# Design review of a nanobody against the CinA C-terminal domain-containing protein

Target, the CinA C-terminal domain-containing protein: MKTYSDIPEIVISKLLTAHRCTISVAESCTGGRIMDKLTNIPGSSDYFMGGVVAYSNEAKIRLLGVDESTLREHGAVSHAVAVEMARGVREKFVTDIGVSTTGIAGPTGGTSTKPVGLVYIGLSTPDFDTAYEFRFDGGRWLIKEHASIVAIQKVIEYLSTK

Starting nanobody, numbered sequentially along the chain: DVQLVESGGGLVQAGGSLRLSCAASGFTFSSRAIYWGRQAPGKGREWVSGIGRSGRQTRYASSVKGRFTISRDNAKNTLYLQMNNLKPEDTALYYCATNWYPNAFGRKSPKYWGQGTQVTVSS

Backbone model:
Amino acid sequence: MKTYSDIPEIVISKLLTAHRCTISVAESCTGGRIMDKLTNIPGSSDYFMGGVVAYSNEAKIRLLGVDESTLREHGAVSHAVAVEMARGVREKFVTDIGVSTTGIAGPTGGTSTKPVGLVYIGLSTPDFDTAYEFRFDGGRWLIKEHASIVAIQKVIEYLSTK
Amino acid sequence: DVQLVESGGGLVQAGGSLRLSCAASGFTFSSRAIYWGRQAPGKGREWVSGIGRSGRQTRYASSVKGRFTISRDNAKNTLYLQMNNLKPEDTALYYCATNWYPNAFGRKSPKYWGQGTQVTVSS
């Protein structure tokens, strides 16, 4: 099983430190869990510049600069909005990396095309901007927890290719 | 590889001005925040100024605010520092850097930094 040294927030702290990279976070469905995990590490203010919990469409527009037409056309739980959230927070906090989450933690709010557990994780870096689609199981708490862990893991994957 | 080459240093009298340049290569310059740092002989590294990717967001250490202006030309991959009203305490080796922690205020080194250009301010 994983040791303490395998905990995602410790692994990302070592990688951000080795690369002298800074990170900011834009959270919707995860509700601040990514930011909480990052701040569990003493000295995390070196690389974690801040973030936004944007739980409404208005907050996504006003705080992160998500285009209102993108929200109207694609909905908040979408590849396009996840990208815009990550890009927006990265610009707002002037960081090397921006990461975002938007999704449906449930138990309600899903549709046939956007089911409960659907989460997009956005990633904005010096090299690319993109988003990743996931479907998580296990109810509201586990969906939020797993999405938070996977968001950190996507940053780890990026930094590990450097 | 990331390369950062500074120029424009020299000897100047107090109250004078200098403009430093930093030529960047080996990375996508327009995609990164870039910084100026300085180090006087026998002193710790000091974070001086930073600029975001687009050039629109700038930050300055309190010791230089109002006197120094950071700018960038993304088409030329070049960072600038306009230094006005120079003081003897501004005497230092100035270098540009990327991948740095602004909240550490120079206590930790950047990942990439140039060899620097000397600025000497006589009284």

All structures and binding outcomes described here were computed, and none was measured.

Mutant 1. Y101D replaced a CDR3 tyrosine of the starting nanobody, which was the first reference. The tyrosine had hydrogen-bonded to the backbone of target L16 and T17 and lain against R20, C21, T22, D46 and Y47. For the Y101D variant, the predicted affinity declined sharply. The mutant could not be placed on the target with confidence. Aspartate probably filled too little of the ring's space, and it would have brought a negative charge close to target D46.

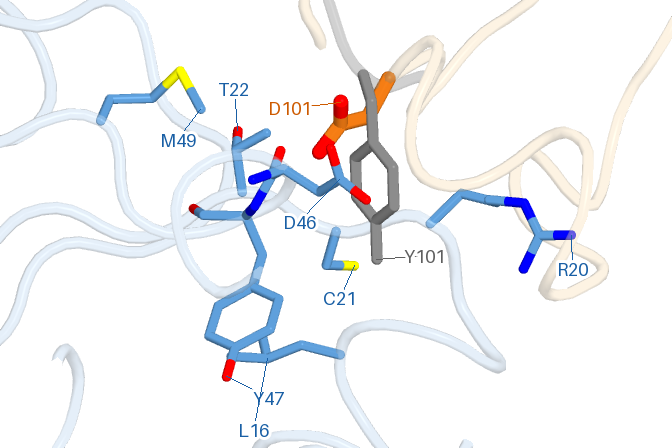
Y101D laid onto the reference pose near target L16, R20, D46 and Y47, with the old side chain gray, the new one orange and target residues blue. These views use one predicted model apiece and draw its polar contacts as dashes; the text counts only contacts that most of the models share.

Mutant 2. Y101K put a long, positively charged side chain in place of the same tyrosine, between the target's R20 loop and helical D46 and Y47. The predicted consequence was that binding worsened greatly. No reliable complex emerged. With both charges faring poorly, the likely problem was the exchange of a broad, neutral ring for a charged group that is costly to remove from water.

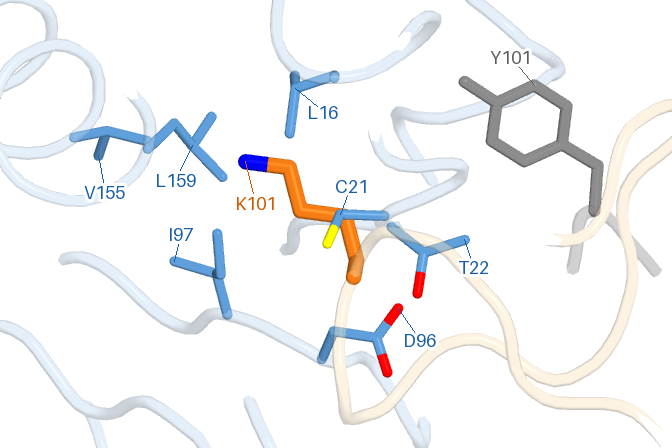
Y101K laid onto the reference pose, with target L16, C21, T22 and D96.

Mutant 3. Q57W enlarged a CDR2 glutamine that had rested against target V94. Relative to the reference, modelled binding deteriorated severely. The mutant's position on the target was uncertain. Although a valine can welcome a hydrophobic neighbor, the rigid indole may have been too bulky here.

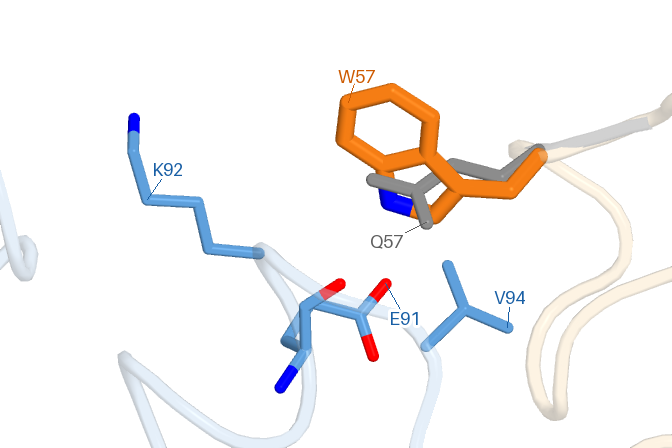
Q57W laid onto the reference pose, with target E91, K92 and V94.

Mutant 4. N99F changed a CDR3 asparagine that had hydrogen-bonded to the backbone of target H19 and touched R20. The model suggested that N99F left affinity far lower than before. It gave no dependable binding arrangement. The phenylalanine side chain could not make that hydrogen bond and may also have crowded the target's R20 loop.

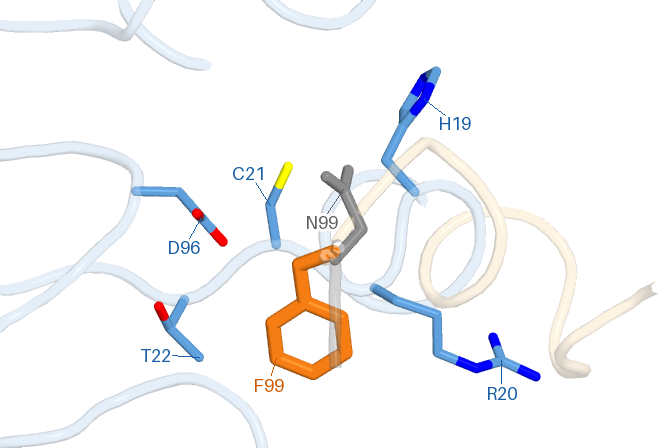
N99F laid onto the reference pose, with target H19, R20 and D96.

Mutant 5. R53G removed a CDR2 side chain that had formed a salt bridge with target E91 while pressing against the positively charged target R90. Against the target, the R53G variant was predicted to perform better than the reference. G53 kept no consistent contact with the target. Relief of the repulsion between the two arginines plausibly outweighed the lost salt bridge, and glycine may also have let the loop relax. This mutant became the reference.

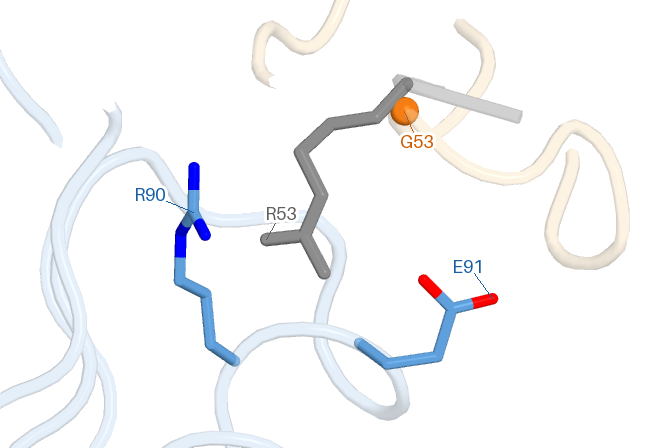
R53G with target R90 and E91.

Mutant 6. A104K lengthened a CDR3 alanine that had only grazed target D46. The variant was computed to bind much less strongly than the reference. Lysine might have paired with the aspartate, but no trustworthy complex was obtained. The alanine's slight contact did not explain so large a loss, though lack of room was one possibility.

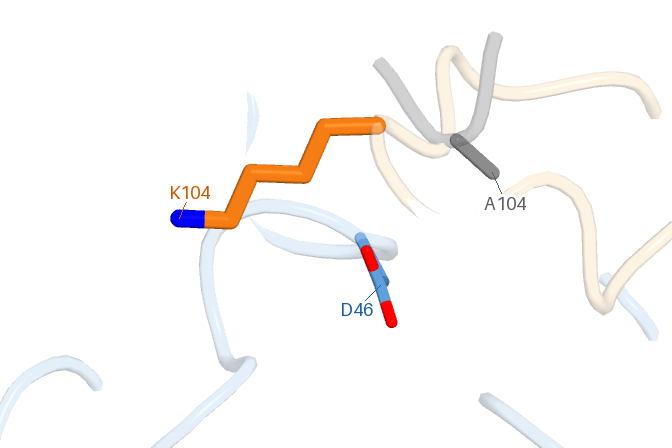
A104K with target D46.

Mutant 7. K111N shortened a CDR3 lysine that had hydrogen-bonded to target H19 and lain along H19 and R20. For this variant, the predicted affinity fell steeply. Its contacts could not be assigned reliably. Asparagine can form hydrogen bonds too, but it probably lacked the reach and the aliphatic stem of lysine.

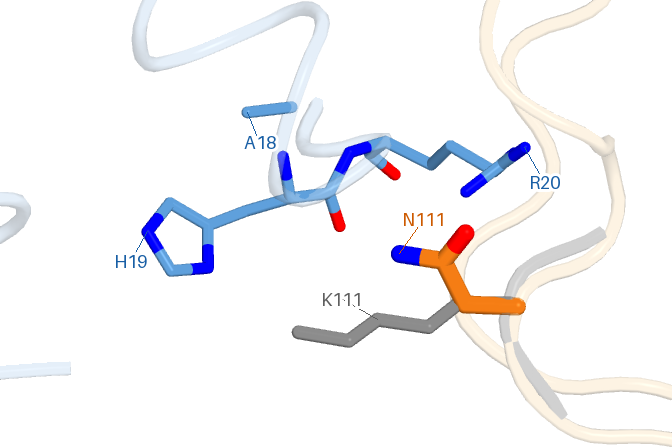
K111N laid onto the reference pose, with target A18, H19 and R20.

Mutant 8. Y101K was made again, now on the reference carrying R53G, removing the ring that sat against target R20, C21, T22, D46 and Y47. In the prediction, binding worsened greatly. As before, no convincing placement was found. The change in CDR2 apparently could not compensate for losing this CDR3 ring.

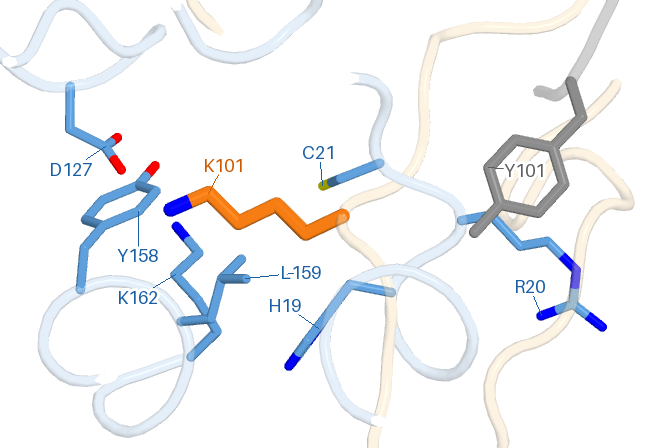
Y101K laid onto the reference pose, with target H19, R20, C21 and Y158.

Mutant 9. W100L replaced a CDR3 tryptophan whose contact with the target was a main-chain hydrogen bond to the backbone of R20. Relative to the reference, computed binding deteriorated badly. The mutant had no well-defined bound position. Leucine has the same backbone groups, so the contacts did not account for the result. The tryptophan may have supported the shape of CDR3.

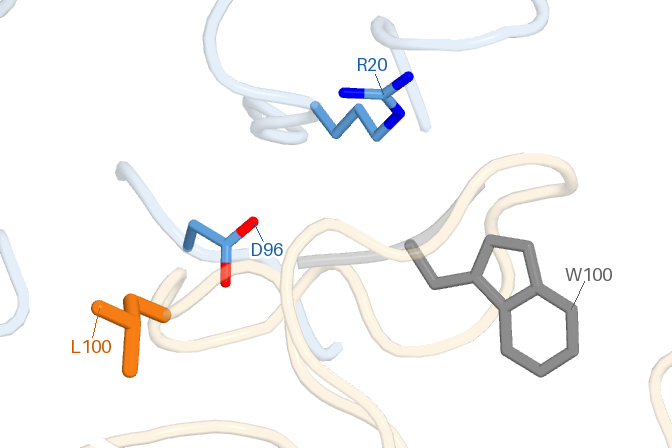
W100L laid onto the reference pose, with target R20 and D96.

Mutant 10. R56Y put an aromatic ring in place of a CDR2 arginine that had just brushed target E91. The model suggested that the swap left affinity much lower than before. It could not settle on a complex. So light a contact offered little explanation, although the arginine may have contributed longer-range attraction to the glutamate.

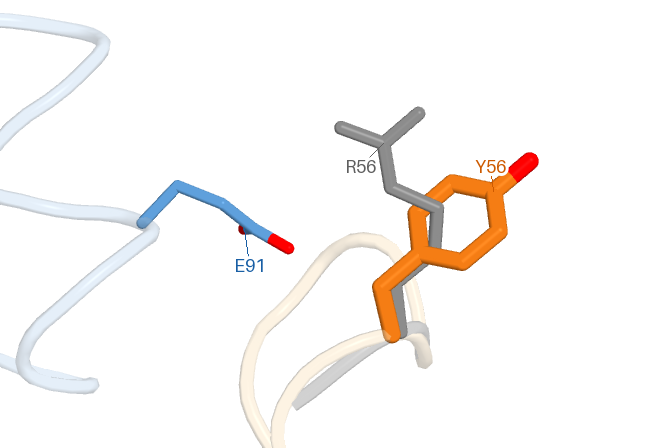
R56Y laid onto the reference pose, with target E91.

Mutant 11. S31R extended a CDR1 serine that had touched target P126 and hydrogen-bonded to its backbone, while its own backbone bonded to target R90. Against the target, the S31R variant was predicted to outperform the reference. R31 kept those contacts and added hydrogen bonds to the backbone of target T125 and F128, packing against F128 and a salt bridge with D129. These gains seemed to outweigh the like charge of nearby target R90. The reference now carried S31R+R53G.

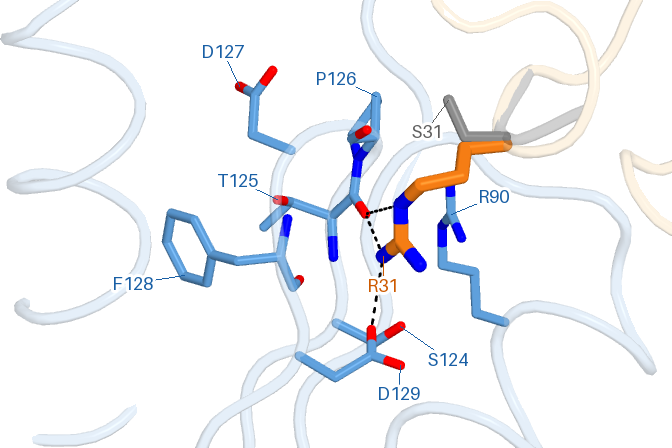
S31R with target R90, T125, P126, F128 and D129.

Mutant 12. Y101F removed only the tyrosine's hydroxyl, the group that had bonded to the backbone of target L16 and T17. The predicted consequence was that binding improved. F101 lost those bonds but nestled against target T17, R20, C21, T22, D46 and Y47, while binder P102 lost contact with target M49. The ring thus appeared to be what mattered, and the hydroxyl's bonds may not have repaid the cost of shedding water. Y101F was carried forward.

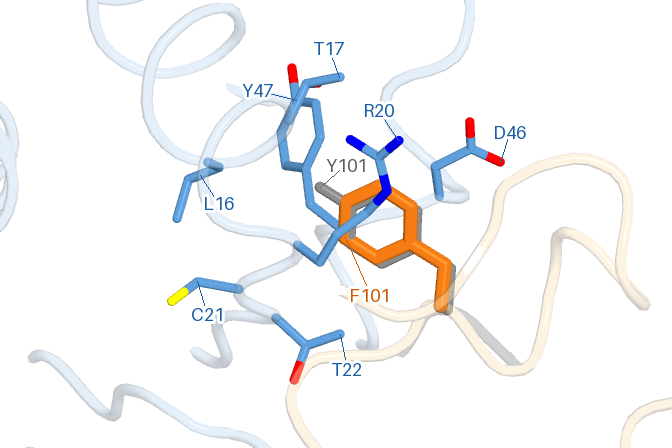
Y101F with target L16, T17, R20, D46 and Y47.

Mutant 13. F101R exchanged that ring, which touched target T17, the R20 loop, D46 and Y47, for arginine. Relative to the reference, modelled binding deteriorated sharply. R101 touched the same residues and hydrogen-bonded to T17, and binder Q57 and P102 gained contacts with target K92 and M49, respectively. However, binder N103 lost its contact with target M49, and binder K108 lost both its packing against R20 and its salt bridge with D46. As with aspartate and lysine, a charge probably suited this site poorly, even when it reached the same neighbors.

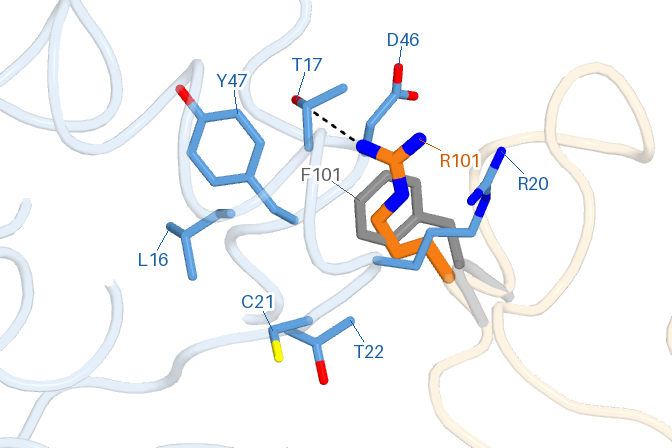
F101R with target T17, R20, T22, D46 and Y47.

Mutant 14. A33V added two methyl groups to a CDR1 alanine that had scarcely reached target V94. The variant was computed to bind more strongly than the reference. V33 fitted against target V94 and T95, probably filling a small gap. Binder R59 also gained a hydrogen bond to the backbone of target K92 and contact with V94. Binder A104 closed onto target D46, while binder N103 lost contact with M49, so a small shift of the whole interface may have contributed. A33V joined the reference.

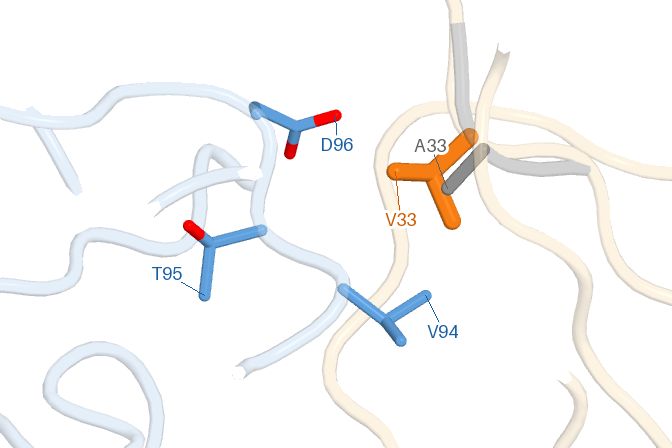
A33V with target V94, T95 and D96.

Mutant 15. R31I placed a branched hydrophobic residue where arginine had paired with target D129 and bonded to the backbone of T125, P126 and F128. For the R31I variant, the predicted affinity dropped steeply. No credible bound structure resulted. Unlike serine and arginine, isoleucine offered no side-chain hydrogen bonds, which probably left the target's backbone groups without a partner.

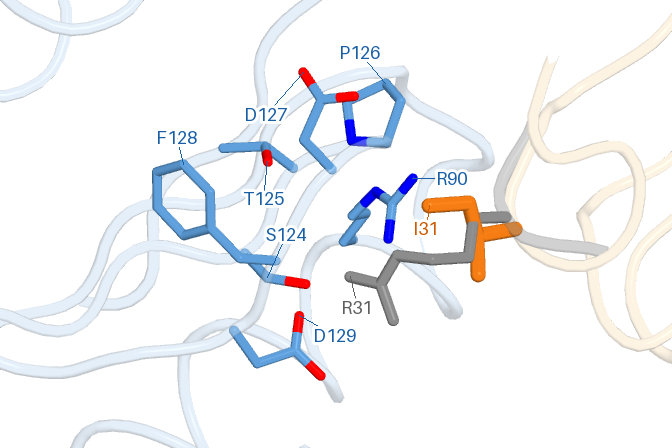
R31I laid onto the reference pose, with target R90, T125, P126, F128 and D129.

The best design overall was S31R+A33V+R53G+Y101F. It was predicted to bind far better than the start, and its interface was modelled with confidence.

Its sequence: DVQLVESGGGLVQAGGSLRLSCAASGFTFSRRVIYWGRQAPGKGREWVSGIGGSGRQTRYASSVKGRFTISRDNAKNTLYLQMNNLKPEDTALYYCATNWFPNAFGRKSPKYWGQGTQVTVSS

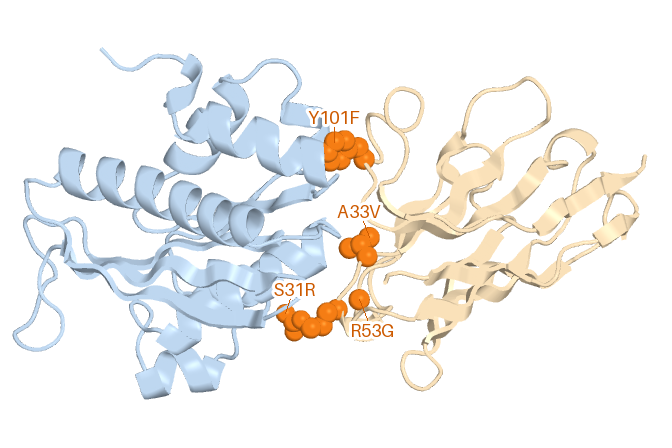
The whole final complex, with the target pale blue, the binder pale orange and the side chains that differ from the start as orange spheres.

For this target, the predictions favored a neutral aromatic ring at binder position 101, between the target's R20 loop and D46 and Y47. Phenylalanine ranked above tyrosine, and every charged residue tried there fared much worse. Around it they favored keeping N99, W100 and K111, which held target H19 and R20, and the small A104 beside target D46.

In CDR1, they favored a hydrogen-bond donor at position 31, best of all an arginine reaching the target's P126 loop and D129, and a modest hydrophobic side chain at 33 against target V94 and T95. In CDR2, they preferred glycine to arginine at 53, near target R90. They also favored keeping Q57 and R56, the latter forming a salt bridge with target E91 in the final model. Beyond a charge at 101, the predictions argued against aromatic bulk at 56, 57 or 99, smaller side chains at 100 or 111, lysine at 104 and isoleucine at 31.